# Nanobody variants against an acylphosphatase

The target is acylphosphatase from Nitrososphaerota.

Target sequence: MNARLIITGNVQGVGFRAFVRNRAIKNNITGWVKNLDDGSVEALLSGSQENLDKLIEITRRGTPWSKVSDVVVTYSEDQKEYSLFEIIS

Starting nanobody, numbered sequentially along the chain: QVQLVESGGGVVQPGRSLRLSCAASGFTIGSYVTGWYRQAPGKQRELVASIDANDGSTYYADSVKGRFTISRDNSKNTMYLQMNSLKPEDTAVYYCAKEKSDYYGDDDVVWGQGTQVTVSS

The predicted pose of the binder on its target:
Amino acid sequence: MNARLIITGNVQGVGFRAFVRNRAIKNNITGWVKNLDDGSVEALLSGSQENLDKLIEITRRGTPWSKVSDVVVTYSEDQKEYSLFEIIS
Amino acid sequence: QVQLVESGGGVVQPGRSLRLSCAASGFTIGSYVTGWYRQAPGKQRELVASIDANDGSTYYADSVKGRFTISRDNSKNTMYLQMNSLKPEDTAVYYCAKEKSDYYGDDDVVWGQGTQVTVSS
Repeated sequence: MNARLIITGNVQGVGFRAFVRNRAIKNNITGWVKNLDDGSVEALLSGSQENLDKLIEITRRGTPWSKVSDVVVTYSEDQKEYSLFEIIS
Repeated sequence: QVQLVESGGGVVQPGRSLRLSCAASGFTIGSYVTGWYRQAPGKQRELVASIDANDGSTYYADSVKGRFTISRDNSKNTMYLQMNSLKPEDTAVYYCAKEKSDYYGDDDVVWGQGTQVTVSS
């Protein structure tokens, strides 16, 4: 199962992509995360529904460095698979 | 062991400039998210500026955009905050900070001791 996230707020320049990557790895989630030109962060998460939901909730809470205003989630049954989790700059 | 030492604070008139320095030891400053927080009396500590380890992306609070510039000199293991066009509302204790995040730990922050910046007419 895949989930695409658009994360808005004060989320660039604050280590947010590394935070997402580290928590994705911990939860057996593959995919990628990147900064968008509009100041938001986009992530594609691939894993079990249970683990995706855990990471999404972790992302909504954010970190002391960031301020997450919103997380827009789109689920899909896309068959595309990833072998690791990458930060795409 | 990790240590962050701030310097460069002081008392200045509105419109003037200050440059804060943060000398780091026990870690490589370019390998972690680092930045500056500030805390005015009776207020919560707030993130002012930071610089990401990955691509050097920066963050600035809206209240300081265009006036403050964060930078680092990896050869000196030192981070800077150039503060231009200072205003009375910039008065605060400024803290150099480093992400504490590791693979298993909390996403907390390691703090320096702080340096006072006072902007008064």

Every structure and every effect on binding described here is a computed prediction, not a measurement.

## CDR1 and CDR2 at the target's glycine-rich loop

The binder's Val33, in CDR1, rests against target Val14 and Trp65. What would you expect Val33 to Leu to do to binding? It is predicted to strengthen it, and this design becomes the incumbent. Leu33 keeps both neighbours and also meets target Gly15; the longer nonpolar side chain probably fills the space better.

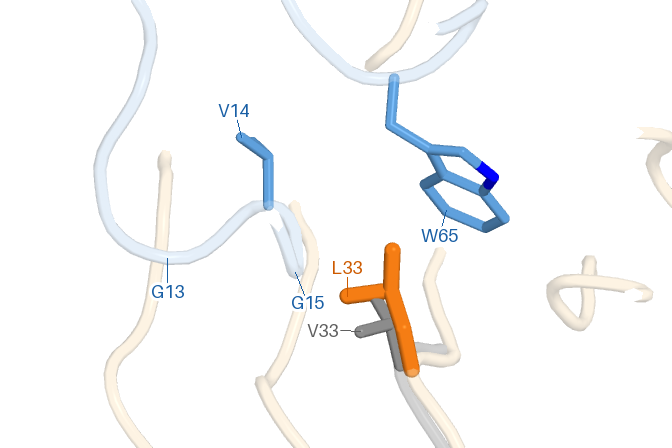
Val33 to Leu, with the old side chain in gray, the new one in orange, and target Gly13, Val14, Gly15 and Trp65 in blue. Dashes in these pictures mark polar contacts in a single prediction; the text counts only contacts that most of the models share.

Leu33 now lies against target Val14, Gly15 and Trp65. Would Leu33 to His be worth keeping? No, predicted binding declines sharply. The binder can no longer be placed reliably, which suggests that a polar ring suits this greasy spot poorly.

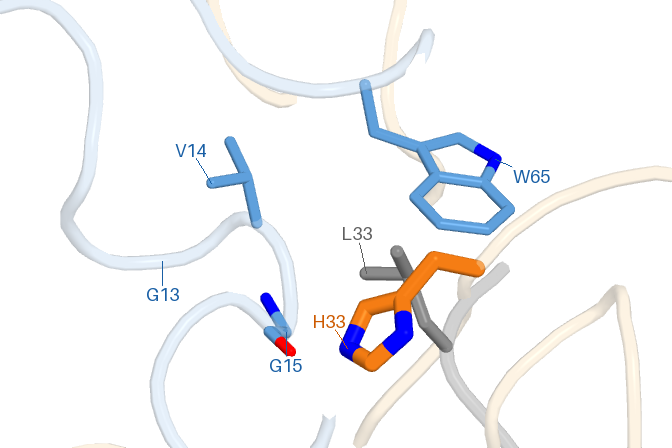
Leu33 to His, beside target Gly13, Val14, Gly15 and Trp65.

In CDR2, Asp52 touches target Gly13, hydrogen-bonds to the backbone of Gly15 and forms a salt bridge with Arg17. Does Asp52 to Gln improve or worsen binding? It greatly worsens the prediction, so Asp52 stays. No dependable binding arrangement emerges. Glutamine is longer and uncharged, so it probably sacrifices both the salt bridge and the fit to the backbone.

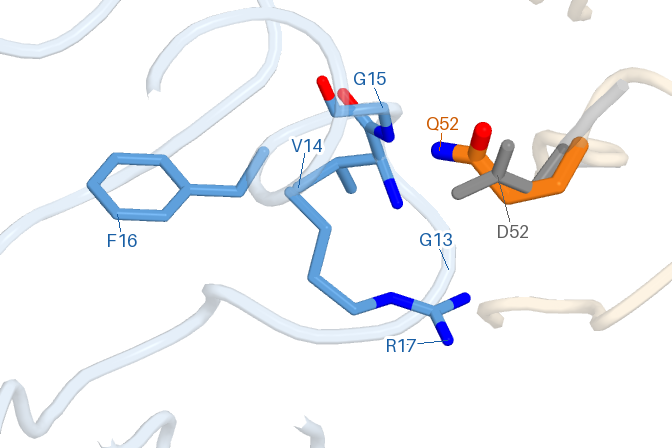
Asp52 to Gln, overlaid on the earlier pose, with target Gly13 through Arg17.

Ser57, also in CDR2, only grazes target Gly13, Arg17 and Asn35. Is there any benefit from Ser57 to Tyr? Yes, a predicted benefit, and this is the new incumbent. Tyr57 leans on target Asn35, plausibly spanning a gap that serine cannot. Elsewhere, binder Asp52 gains a hydrogen bond to the target's Gly13 backbone, and binder Tyr103 meets target Lys26.

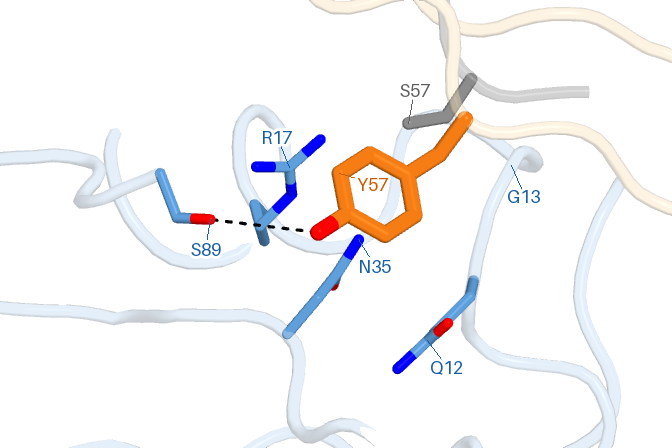
Ser57 to Tyr, with target Gln12, Gly13, Arg17, Asn35 and Ser89.

Next along CDR2, Thr58 makes only glancing contact with target Gln12 and Gly13. Is Thr58 to Leu worth it? Probably not; binding is predicted to fall steeply, and the incumbent stands. The complex becomes uncertain, which such faint contacts do not explain. Threonine may help the binder's own strand hold its shape.

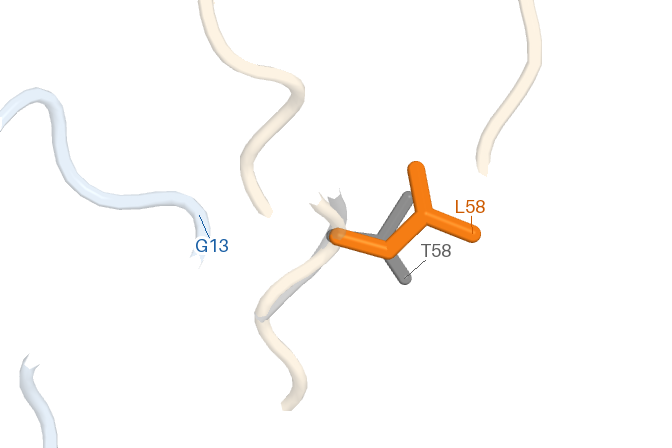
Thr58 to Leu, overlaid on the earlier pose, near target Gly13.

The binder's Ser50, in CDR2, hydrogen-bonds to the backbone of target Gly13 and sits against Trp65. What should Ser50 to Tyr do to binding? It is expected to weaken it severely, so serine remains. No convincing docked arrangement is found. The bulky ring likely cannot fit where a small hydroxyl reaches the target's backbone.

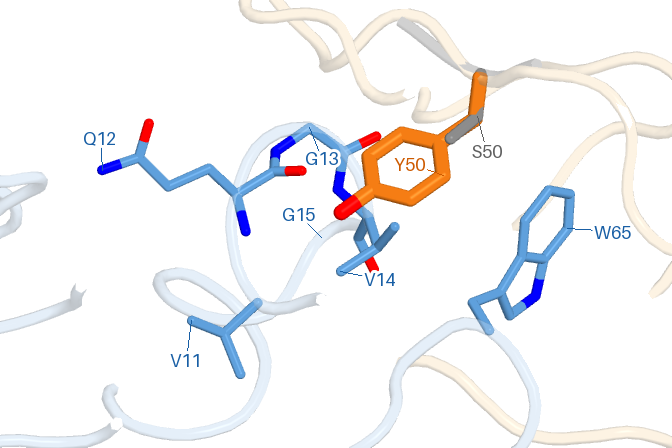
Ser50 to Tyr, overlaid on the earlier pose, with target Val11 through Gly15 and Trp65.

The incumbent's Asp52 hydrogen-bonds to the target backbone at Gly13, Val14 and Gly15, rests on Gly13 and pairs with Arg17. If Asp52 to Ile were adopted, would it be worth keeping? No, modelled binding drops a long way. The binder's placement is again unreliable. Isoleucine offers neither charge nor side-chain hydrogen bonds, and together with glutamine it points to a need for a short acidic residue.

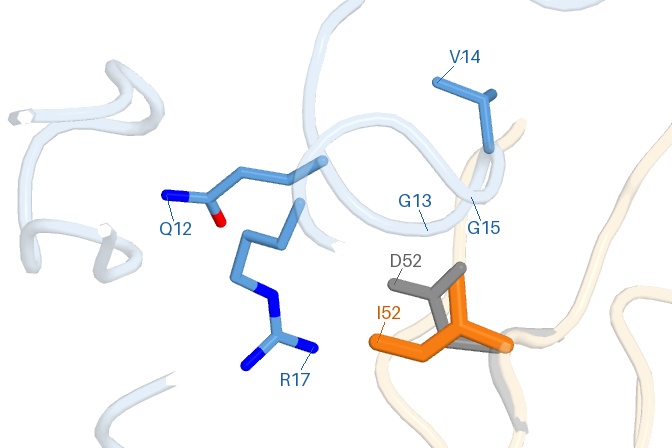
Asp52 to Ile, overlaid on the earlier pose, with target Gln12 through Gly15 and Arg17.

## Around the target's Trp65 and Arg17

Val109, in CDR3, touches target Trp65. Can you tell whether Val109 to Ile improves or worsens binding? It improves predicted binding greatly, and the design takes over as incumbent. Ile109 still touches Trp65, while binder Tyr103 loses its contact with target Lys26. No new partner explains the gain, though the extra carbon may fit more snugly against the indole ring.

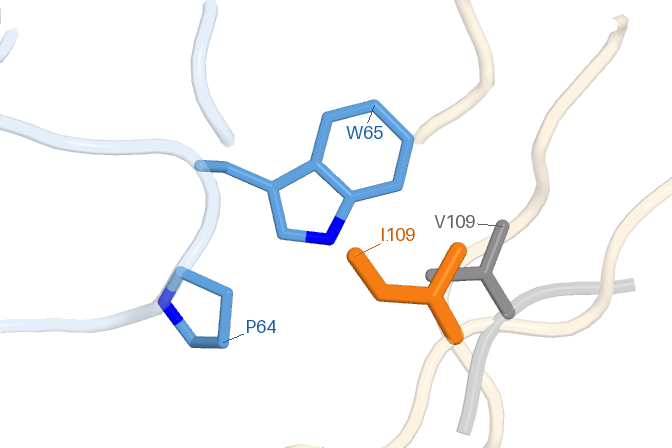
Val109 to Ile, beside target Pro64 and Trp65.

In this incumbent, CDR2's Tyr57 lies against target Arg17 as well as Asn35. Does Tyr57 to Leu bring any benefit? None; it is a predicted liability, and tyrosine is retained. Leu57 contacts target Gln12 and Gly13 instead. Binder Leu33 loses target Gly15, and binder Asp52 loses its hydrogen bonds to target Gly13 and Val14. The aromatic ring therefore seems to help seat its neighbours.

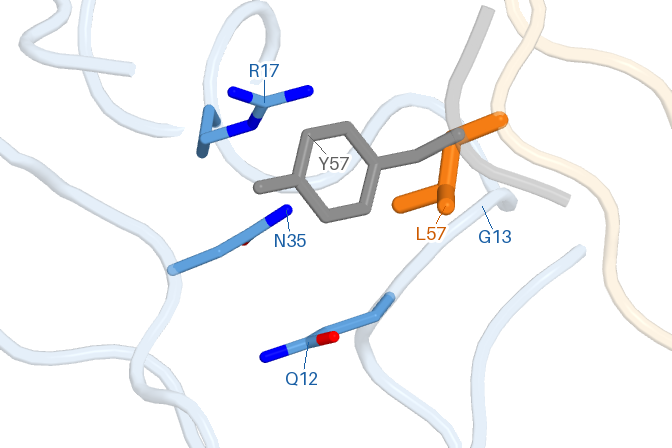
Tyr57 to Leu, with target Gln12, Gly13, Arg17 and Asn35.

Lys98, at the base of CDR3, just brushes target Trp65. Is Lys98 to Phe worth making? Probably not; a large loss of binding is predicted, so lysine stays. The binder docks differently, and Phe98 finds no consistent partner on the target. The old contact is too slight to explain this, but lysine may support the shape of CDR3.

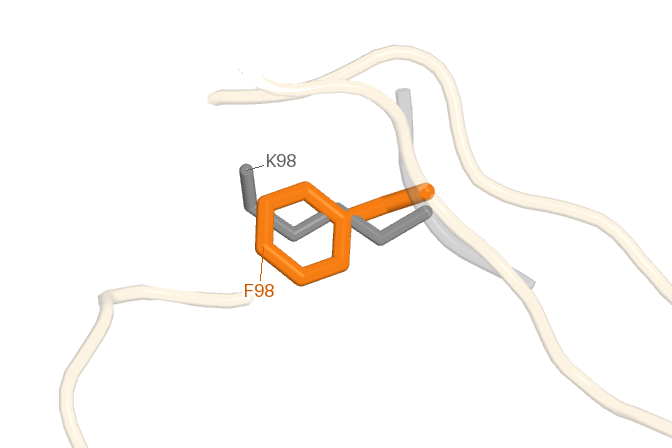
Lys98 to Phe, with the old binder overlaid on the new pose and no target residue near enough to draw.

Back in CDR1, Leu33 nestles against target Val14, Gly15 and Trp65. What would you expect from Leu33 to Asn? Binding is predicted to be much weaker, and the incumbent holds. No trustworthy complex results. Asparagine is close to leucine in size, so polarity is the likely problem, as with histidine.

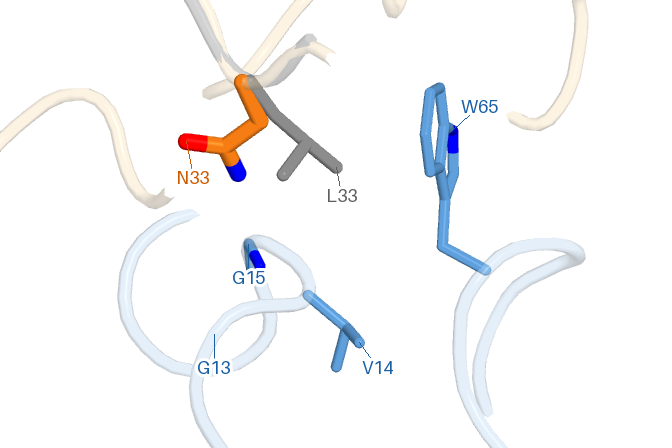
Leu33 to Asn, overlaid on the earlier pose, with target Gly13, Val14, Gly15 and Trp65.

## CDR3 along the target's helix, and CDR1 beside Trp65

Tyr104, in CDR3, makes a backbone hydrogen bond to target Lys26. Would Tyr104 to Phe be worth keeping? No, computed binding declines, and the substitution is dropped. Phe104 rests against target Asn22, and the bond to Lys26 is gone. Removing a side-chain hydroxyl does not directly remove a backbone bond, so the loop probably shifts.

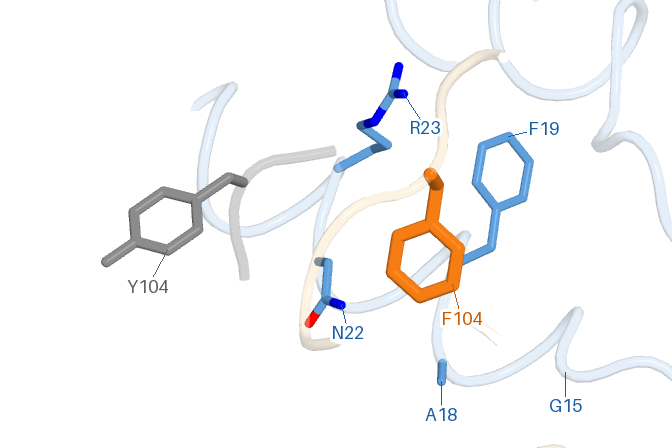
Tyr104 to Phe, with the old binder overlaid on the new pose, near target Ala18, Phe19, Asn22 and Arg23.

CDR3's Asp107 forms a salt bridge with target Arg23 and touches Pro64. Does Asp107 to Gln improve or worsen binding? It is predicted to worsen it, so aspartate remains. Gln107 contacts target Thr63 and Pro64, but this packing apparently does not repay the lost charge pair.

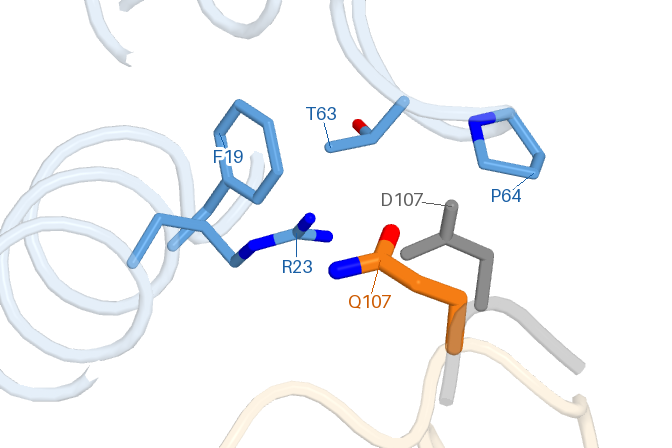
Asp107 to Gln, with target Phe19, Arg23, Thr63 and Pro64.

Gly35, in CDR1, scarcely reaches target Trp65. Is there anything to gain from Gly35 to Phe? Nothing; it is a major predicted liability and is not kept. The binder takes up another position, with Phe35 only skimming target Gly15. Glycine's lack of a side chain probably leaves the room that the target's tryptophan needs.

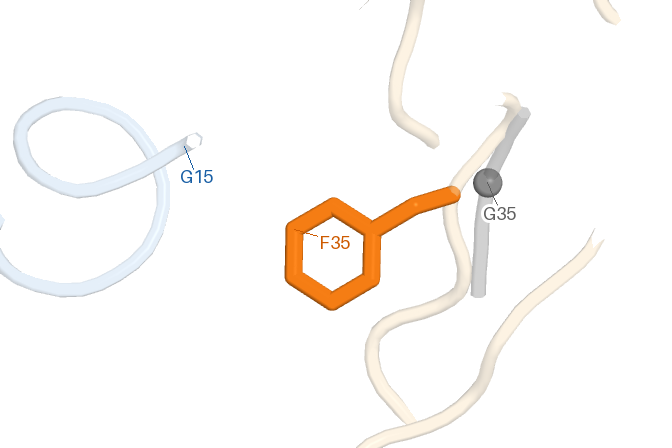
Gly35 to Phe, with the old binder overlaid on the new pose, near target Gly15.

The incumbent's Leu33 still touches target Val14, Gly15 and Trp65. Is Leu33 to Val, a return to the starting residue, worth it? Probably not; binding is predicted to fall heavily, so leucine stays. Val33 has the same partners, but binder Asp52 loses its hydrogen bond to target Val14. How fully the side chain fills this space seems to matter more than which residues it touches.

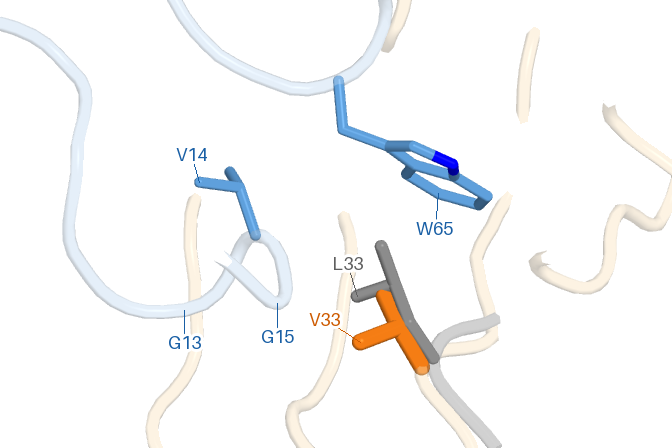
Leu33 to Val, beside target Gly13, Val14, Gly15 and Trp65.

Tyr103, in CDR3, lightly brushes target Asn22. What, if anything, would Tyr103 to Asp do to binding? Probably nothing; the prediction is about the same, and the incumbent is unchanged. Asp103 forms a salt bridge with target Lys26, and binder Tyr104 gains contact with target Phe19. A charge pair at the rim may add little because water competes for both partners.

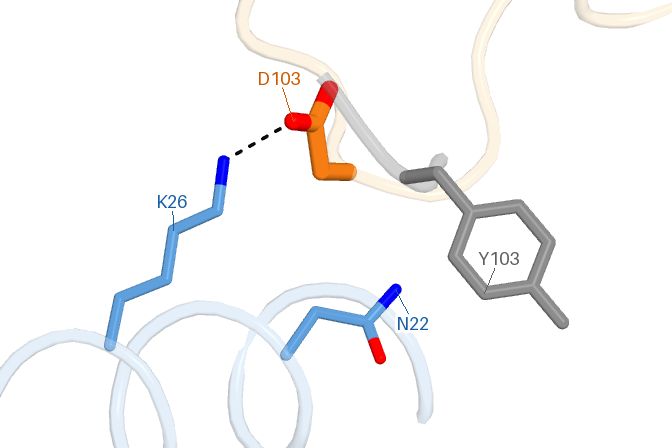
Tyr103 to Asp, with the old binder overlaid on the new pose, near target Asn22 and Lys26.

## The whole interface

The best design of the series combines Val33 to Leu, Ser57 to Tyr and Val109 to Ile. It is predicted to bind far better than the start, and its interface is modelled with confidence.

Its sequence: QVQLVESGGGVVQPGRSLRLSCAASGFTIGSYLTGWYRQAPGKQRELVASIDANDGYTYYADSVKGRFTISRDNSKNTMYLQMNSLKPEDTAVYYCAKEKSDYYGDDDIVWGQGTQVTVSS

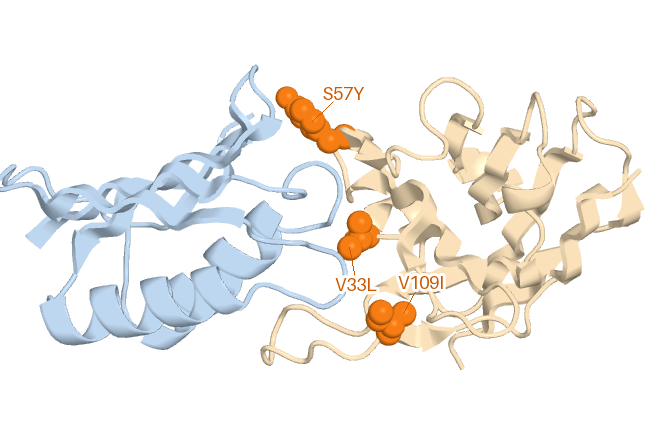
The whole complex, with the target in pale blue, the binder in pale orange and the side chains that differ from the start as orange spheres.

The predictions favor a close, largely nonpolar fit around the target's Trp65. Leucine at binder position 33 and isoleucine at 109 each do better than valine, while Gly35 appears to leave room for the ring. Binder Tyr37, Leu47, Ala97 and Glu99 also line this site, but are untested.

At the target's Gly13 to Gly15 loop and Arg17, they favor a small hydrogen-bonding serine at binder position 50, a short acidic aspartate at 52 and an aromatic tyrosine at 57. Binder Asp55 and Tyr59, also untested, add contacts here. Along the helix, they favor binder Asp107 opposite target Arg23 and tyrosine at 104, while position 103 accepts either tyrosine or aspartate.

They argue against polar residues at binder position 33, bulky rings at 35 or 50, and loss of the negative charge at 52 or 107. They also caution against treating light contact as freedom to substitute, since leucine at 58 and phenylalanine at 98 both bring large predicted losses.